# Designing a minibinder against an Acinetobacter acetyltransferase

The target is a GNAT family N-acetyltransferase from Acinetobacter, possibly one domain of the full protein. Its binding site spans several strands and neighbouring helices and loops, mixing hydrophobic and charged side chains.

Target sequence: HKIIYRLIYTENGVVKGFLDGYLNPENNIAEIRAFYLLGEIQRKGVGRALFQKFYQCALNQGYAFIRLEVFNKNPSRFFYEKMGAKLTGEAELPEFGLGITELFYEWEL

Starting binder, 92 residues: MSIFNEFFFALRRYRREHPNVSEEELREAGREILEELLESSPEGSDEEVSDSESDDPDPFGIIETSSSGESLEDMLLILLNLFVSGDLTPLV

Predicted structure:
């Protein structure tokens, strides 16, 4: 059974972004399925705060891994690398065009 | 690829193909795309919402959802609202 864990960022009751986590206790993997922020709140550290809160939850709950998938062209990949993620794989996504791939990132907890 | 990312890119494609679309028309098209994705996705049926143990406020006012009331559809509607309301940046 997979477990949903969600973090929603608001300002004055207005949603400005969220992180959607999909936790599997059977294999001890905590997956980030969605991570979206409005551009107007970029550079305020909100993304780091959301991720760090998810990371701490996964660690405290005894999960062994955090995993996510990101397009190779998405600059957020460098954010994850700076936070210690390991690139573990890459898969082509031909339906999205030439040179488009999906990168697999992992944190071992 | 997650259903959230599939929805985001479908919305982006629709807006690119309809550059003069109104906000109201984009919301309506978005709801139709959402319905189509949910009909084709088996992942929306297996759900148990985590009861978060962290009640500590952080400096950014982040809200952990412990509710069992939010569905996958509710979160996709939130994504649609974010997409229509501003520049939305996928981090994954």
């Amino acid at each position: 059974h997979k477990i949903i864990y969600r973090l929603i960022y608001t300002e004055n009751g207005v949603v400005k972004g969220f992180l959607d986590g999909y936790l599997n206790p059977e294999n001890n993997i905590a997956e980030i399925r969605a991570f979206y922020l409005l551009g107007e709140i970029q550079r305020k550290g909100v993304g780091r705060a959301l991720f760090q809160k998810f990371y701490q939850c996964a660690l405290n709950q005894g999960y062994a891994f955090i995993r996510l998938e990101v397009f190779n062209k998405n600059p957020s990949r460098f954010f994850y690398e700076k936070m210690g993620a390991k690139l573990t794989g890459e898969a082509e996504l031909p339906e999205f065009g030439l040179g488009i791939t999906e990168l697999f990132y992992e944190w071992e907890l | 690829m997650s259903i959230f990312n599939e929805f985001f890119f479908a919305l982006r494609r629709y807006r690119r193909e309809h550059p003069n679309v109104s906000e109201e028309e984009l919301r309506e098209a978005g709801r139709e795309i959402l319905e189509e994705l949910l009909e084709s996705s088996p992942e929306g049926s297996d759900e148990e919402v985590s009861d978060s143990e962290s009640d500590d406020p952080d400096p950014f006012g982040i809200i952990e959802t412990s509710s069992s009331g939010e569905s996958l559809e509710d979160m996709l509607l939130i994504l649609l609202n974010l997409f229509v309301s501003g520049d939305l940046t996928p981090l994954v």

The structures here are predicted, and every outcome is computed from them rather than measured. Each trial mutates the incumbent, the best binder so far, and is compared with it.

## Trial 1

What happens with D58F in a loop plus M75Y and L82E in helix 3?

Result: The modelled interface deteriorates sharply, and no reliable binding arrangement emerges. Binder Asp58 only grazed the target, but Met75 and Leu82 both lay against target Phe18. Putting a charge in Leu82's largely hydrophobic surroundings is a plausible cause.

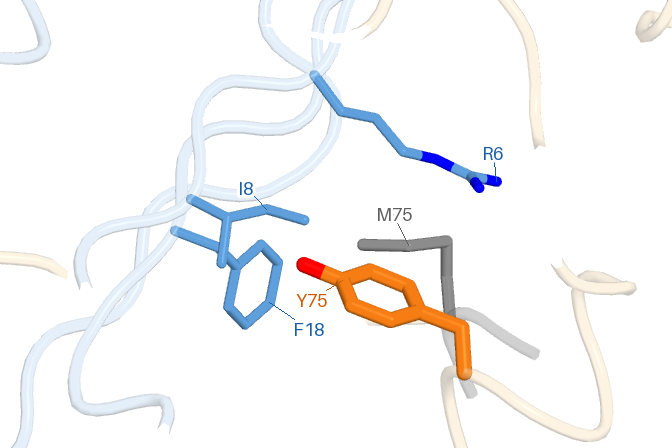
M75Y near target Arg6, Ile8 and Phe18, with the old side chain gray, the new one orange and target residues blue. These views use one predicted model apiece and draw its polar contacts as dashes; only those that persist from model to model count as bonds in the text.

## Trial 2

How does F9W in helix 1 fare alongside loop mutations S50V and D87V?

Result: The set is predicted to be neutral. Binder Trp9 still covers target Phe71 and Phe96. Both valines keep their backbone hydrogen bonds, to target Ile4 and Gly39 respectively, which need no particular side chain.

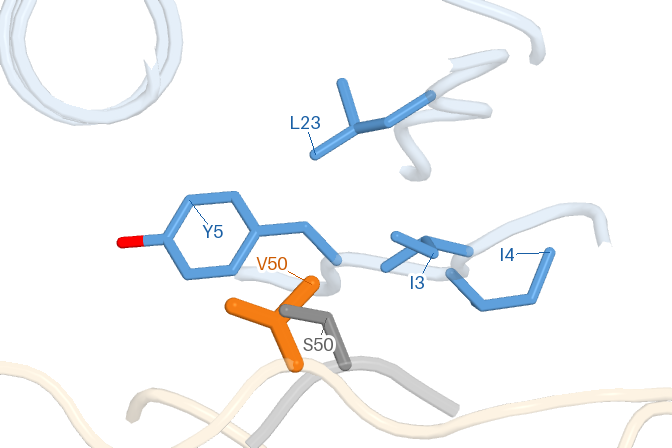
S50V beside target Ile3, Ile4 and Tyr5.

## Trial 3

What do I62A in a loop and L79F in helix 3 do?

Result: The pair underperforms in silico. Binder Ala62 leaves target Leu7, Ala49 and Leu50. Binder Ile63 takes over that patch but loses its backbone bond to target Ile8, suggesting that the loop slips without its hydrophobic anchor. Phe79 keeps the leucine's partners.

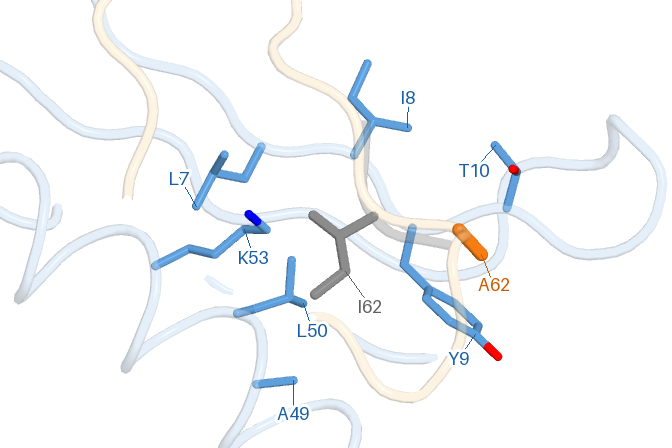
I62A near target Leu7, Ala49 and Leu50.

## Trial 4

How does the binder respond to E64D in a loop and M75Q in helix 3?

Result: The modelled interface deteriorates. The shorter binder Asp64 loses a salt bridge to target Lys53 and a hydrogen bond to target Tyr5. Binder Gln75 trades packing on target Phe18 for contacts including a hydrogen bond to target Arg33, perhaps a poor exchange.

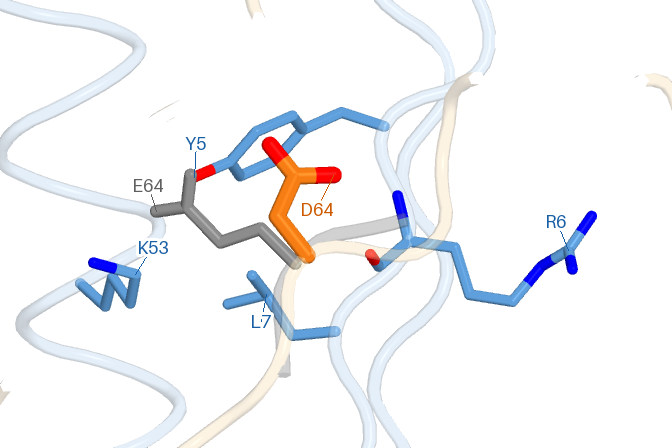
E64D beside target Tyr5, Leu7 and Lys53.

## Trial 5

What follows from F9E in helix 1 and D87T in a loop?

Result: Performance in silico is essentially unchanged. Binder Glu9 lets go of target Phe71 but still touches Phe96, so an aromatic ring seems optional here. Binder Thr87 preserves the backbone bond to target Gly39.

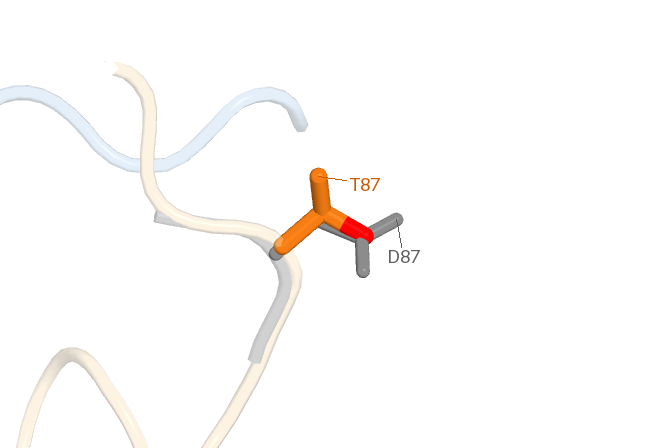
D87T, with no target residue close enough to be drawn.

## Trial 6

What about loop mutations S50G and V92M with P90A in the binder's strand?

Result: The modelled interface holds steady. Binder Gly50 gives up its backbone bond to target Ile4, while Ala90 retains proline's contacts with target Tyr36 and Asn74. Binder Met92 remains hydrophobic, keeping target Ala34 and Phe35 while exchanging Leu68 and Tyr80 for Ile32.

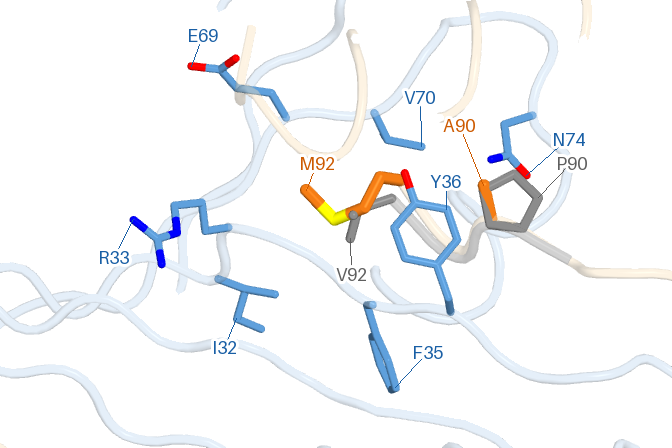
V92M and P90A near target Ile32, Phe35, Tyr36 and Asn74.

## Trial 7

How do loop mutations F60Y and V92I compare with the incumbent?

Result: They are predicted to be neutral. Binder Ile92 keeps valine's packing against target Ala34, Leu68 and Tyr80. Binder Tyr60 largely withdraws from the patch around target Tyr9 and Val46, and the contacts do not explain why this costs nothing.

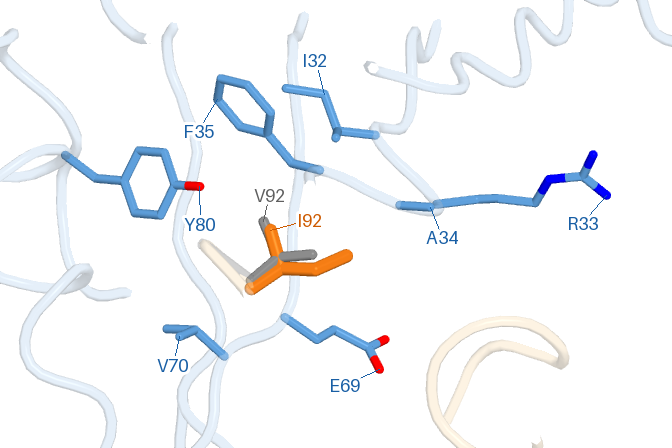
V92I beside target Ala34, Phe35 and Tyr80.

## Trial 8

What comes of loop mutations M1P and E53V with F4Y in helix 1?

Result: The modelled interface improves, and this design becomes the incumbent. Binder Tyr4 keeps the ring's packing on target Phe18, Arg33 and Ala34, while its hydroxyl adds a hydrogen bond to target Asp20. Binder Pro1 adds target Leu93 to methionine's partners, and Val53, previously almost free, meets target Cys57. Any of these could contribute.

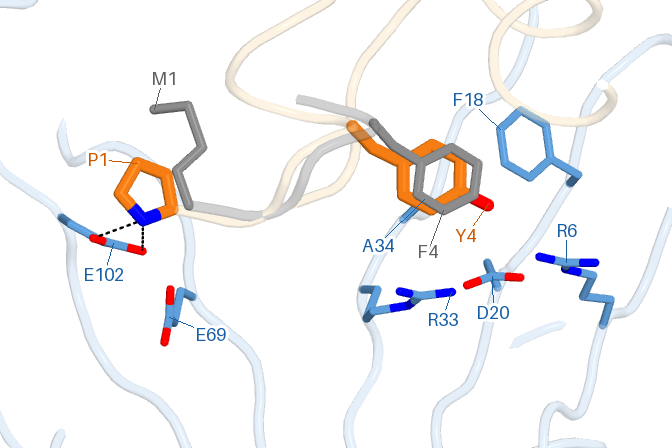
F4Y and M1P with target Phe18, Asp20, Arg33 and Glu102.

## Trial 9

What is the effect of L79V in helix 3 and D87W in a loop?

Result: The pair is predicted to be strongly deleterious. Binder Val79 still touches target Phe18 and Tyr36, but Trp87 leans on target Leu38 and loses the backbone bond to Gly39. Binder Asn5 also loses its bond to target Tyr36. The bulky ring may disturb the adjoining strand.

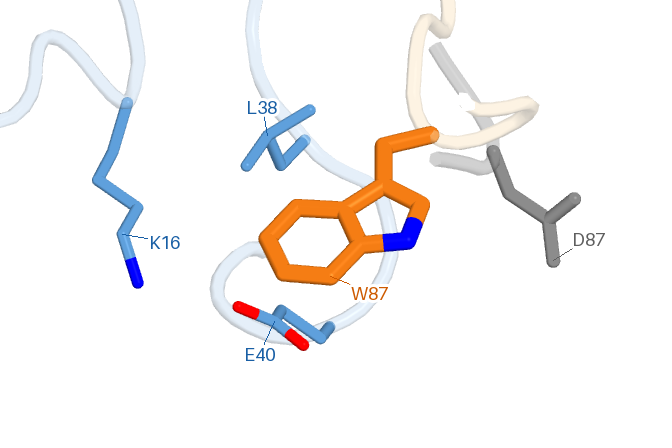
D87W near target Lys16, Leu38 and Glu40.

## Trial 10

How do loop mutations E70R and D87I fare?

Result: The design matches the incumbent in silico. Despite the charge reversal, binder Arg70 keeps its backbone bond to target Arg6 and adds packing on Ile8. Binder Ile87 stays bonded to target Gly39. Both positions appear to work mainly through their backbones.

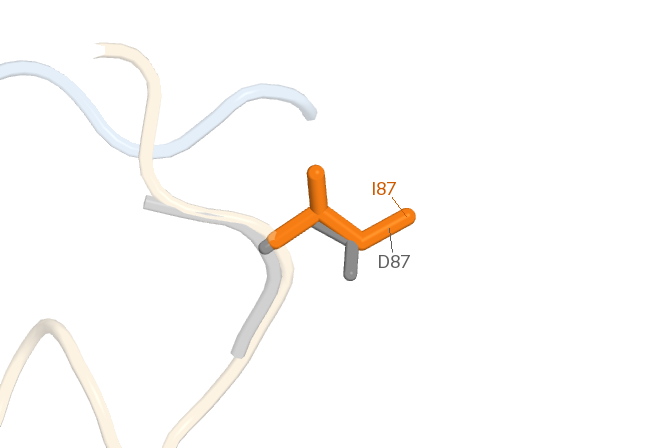
D87I, with no target residue near enough to show.

## Trial 11

What happens with loop mutations P1N and E48R?

Result: The predicted effect is neutral. Binder Asn1 gives up proline's packing around target Phe71 and Phe96, while Arg48 swaps contact with target His1 for a backbone bond to Ile4. Pro1 therefore looks dispensable, unless the changes offset each other.

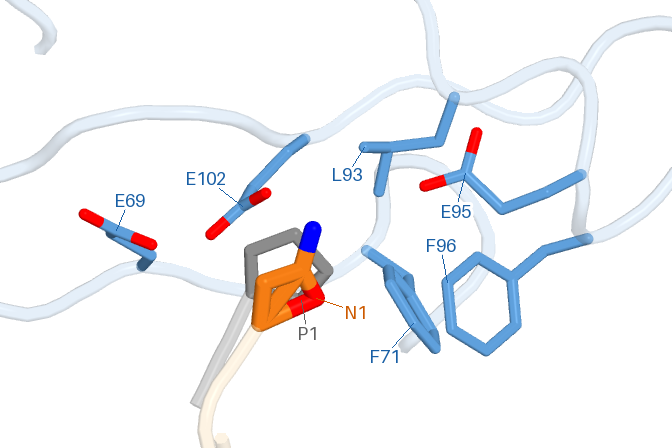
P1N near target Phe71, Leu93 and Phe96.

## Trial 12

What do L79Q in helix 3 and T89R in the strand bring?

Result: This design outperforms the incumbent in silico and replaces it. Binder Arg89 retains the backbone bond to target Leu37 and adds packing on Gly39, perhaps through its longer reach. Binder Gln79 keeps target Phe18 but releases Tyr36. Neither mutation can be credited alone.

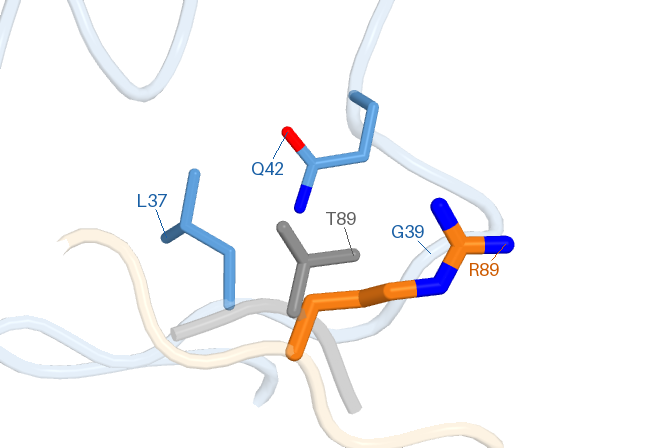
T89R beside target Leu37, Gly39 and Gln42.

## Trial 13

How does S50D in a loop combine with L88I in the strand?

Result: The modelled interface deteriorates. Binder Ile88 keeps target Tyr36 but loses Leu37 and Leu38, suggesting that branching near the backbone fits poorly here. Binder Asp50 touches target His1, where serine made only glancing contacts.

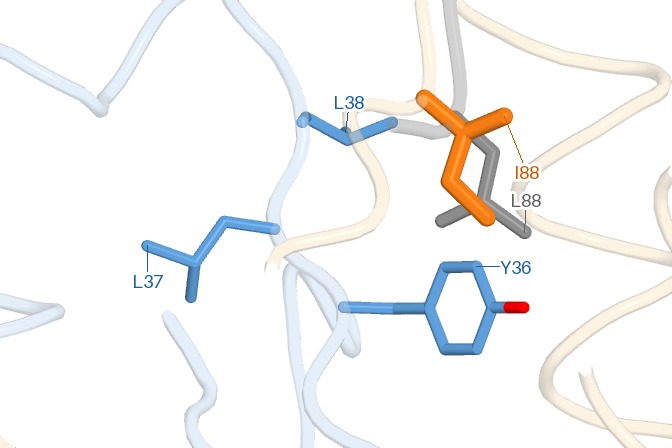
L88I against target Tyr36, Leu37 and Leu38.

## Trial 14

What follows from loop mutations I63R and T65V?

Result: The pair is predicted to be beneficial and is carried forward. Binder Arg63 exchanges packing on target Leu7, Leu50 and Lys53 for a backbone bond to Ile8. Binder Val65 moves from target Tyr5 to pack on Arg6 and Ile8, bonding to Arg6's backbone. Together they may steady a strand-like pairing also seen in the starting design.

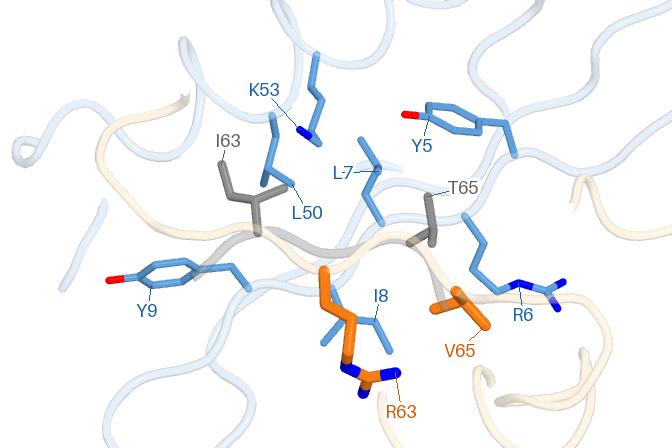
I63R and T65V along target Arg6, Leu7 and Ile8.

## Trial 15

What about N5I in helix 1 and L88M in the strand?

Result: The combination underperforms in silico. Binder Ile5 touches target Phe71 but cannot make asparagine's side-chain hydrogen bond to Tyr36, which binder Tyr4 and Phe8 also release. Binder Met88 loses target Leu38, as Ile88 did. Either loss could matter.

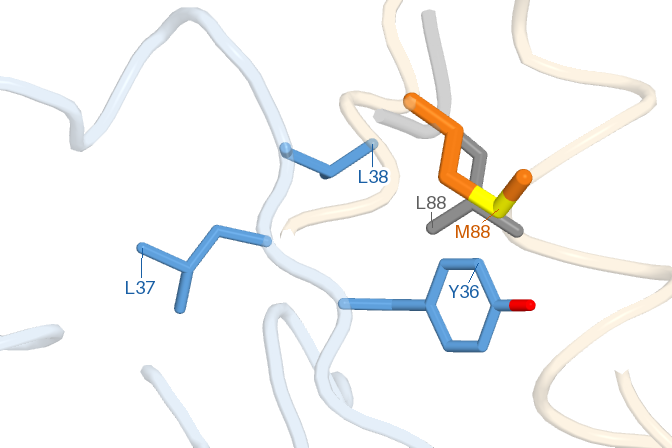
L88M beside target Tyr36, Leu37 and Leu38.

## Trial 16

How do loop mutations S50A and E64T perform?

Result: The modelled interface is about as good as before. Binder Ala50 keeps the backbone bond to target Ile4. Binder Thr64 still packs on target Tyr5 and Leu7 but drops the Tyr5 hydrogen bond and Lys53 contact. This casts more suspicion on M75Q in trial 4.

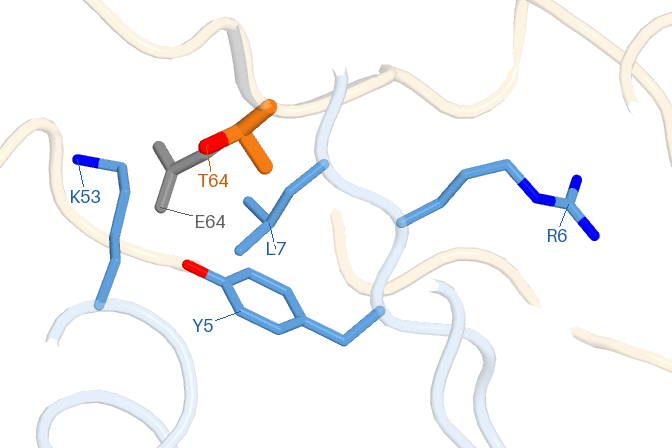
E64T near target Tyr5, Leu7 and Lys53.

## Trial 17

What is the effect of N5D in helix 1 with loop mutations D51E and S67T?

Result: They are predicted to be deleterious. Binder Asp5 keeps the hydrogen bond to target Tyr36, Glu51 stays clear of the target, and Thr67 gains target Tyr5. Small losses elsewhere, including binder Ile78's contact with target Val15, offer no clear explanation.

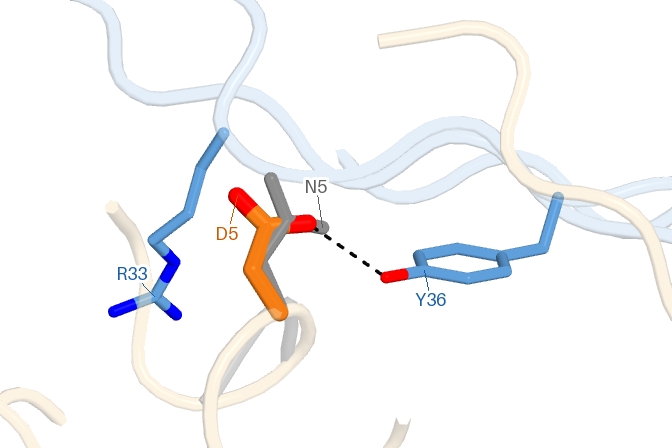
N5D beside target Arg33 and Tyr36.

## Trial 18

What comes of loop mutations I62P, R63V and V92E?

Result: The design underperforms in silico, and the binder shifts position. Binder Pro62 abandons the patch around target Leu7 for Tyr9 and Thr10, and Val63 trades its backbone bond to target Ile8 for packing on Leu50. Binder Glu92 leaves the hydrophobic pocket around target Phe35 and Leu68 for Gln42, probably because charge is unwelcome there.

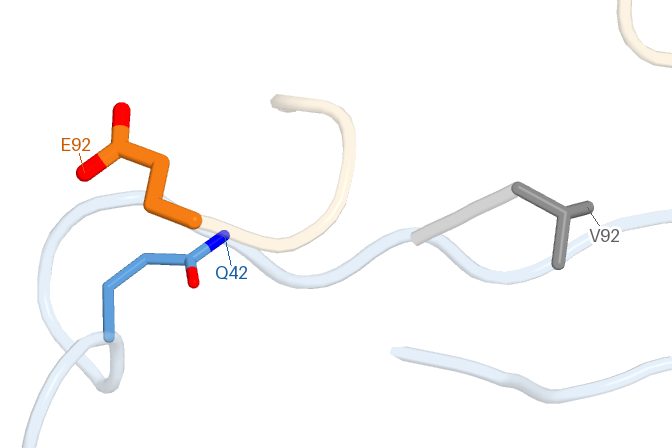
V92E near target Gln42, with the old binder laid onto the new pose.

## Trial 19

How does the binder respond to L82I in helix 3 and D87F in a loop?

Result: The modelled interface deteriorates greatly. Binder Ile82 loses target Val15, and helix 1 loses its bonds to target Tyr36. Binder Phe87 stays bonded to target Gly39, so breaking that bond cannot explain both poor results with aromatics here. Ring bulk or the reshaped position 82 may be responsible.

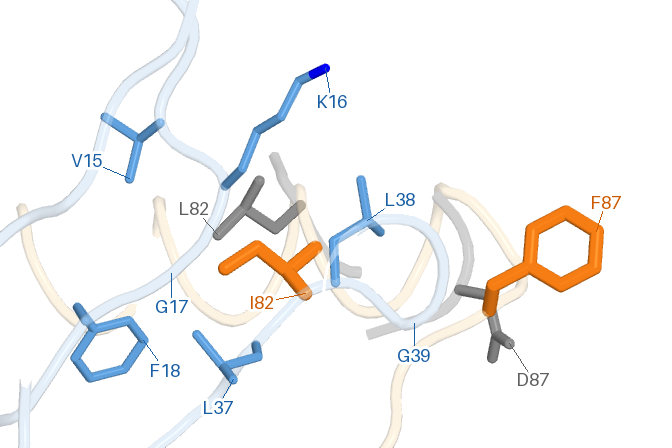
L82I and D87F near target Val15, Phe18, Leu38 and Gly39.

## What the predictions favor

The best design comes from trial 14 and carries M1P, F4Y, E53V, I63R, T65V, L79Q and T89R. It far outperforms the start in silico, with a confidently predicted interface.

Final binder: PSIYNEFFFALRRYRREHPNVSEEELREAGREILEELLESSPEGSDEEVSDSVSDDPDPFGIREVSSSGESLEDMLLIQLNLFVSGDLRPLV

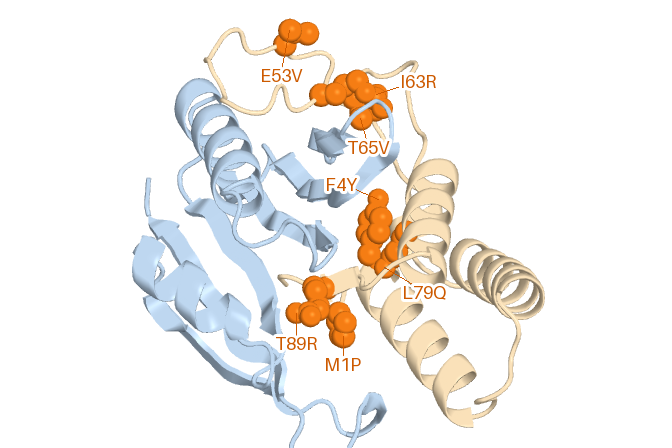
The final complex, with the target pale blue, the binder pale orange and side chains that differ from the start as orange spheres.

The predictions favor a binder that pairs its backbone with target Ile4, Arg6 and Ile8 on one strand and with Phe35 through Gly39 on another. Arg63, Val65 and Arg89 suit these binder segments. In helix 1, Tyr4 offers a ring to target Phe18 and a hydroxyl to Asp20, while Asn5 bonds to target Tyr36.

Hydrophobic binder residues supply the anchors: Ile62 against target Leu7 and Leu50, Met75 and Leu82 against Phe18, Leu88 against Tyr36 and Leu38, and the untested Leu91 against Phe35. Position 92 accepts valine, isoleucine or methionine, and positions 1, 9, 70 and 90 appear permissive.

Because mutations always came in groups, the warnings are inferences. The predictions disfavor replacing binder Asn5, Ile62, Met75, Leu82 or Leu88, placing an aromatic ring at 87, or putting a negative charge at 92.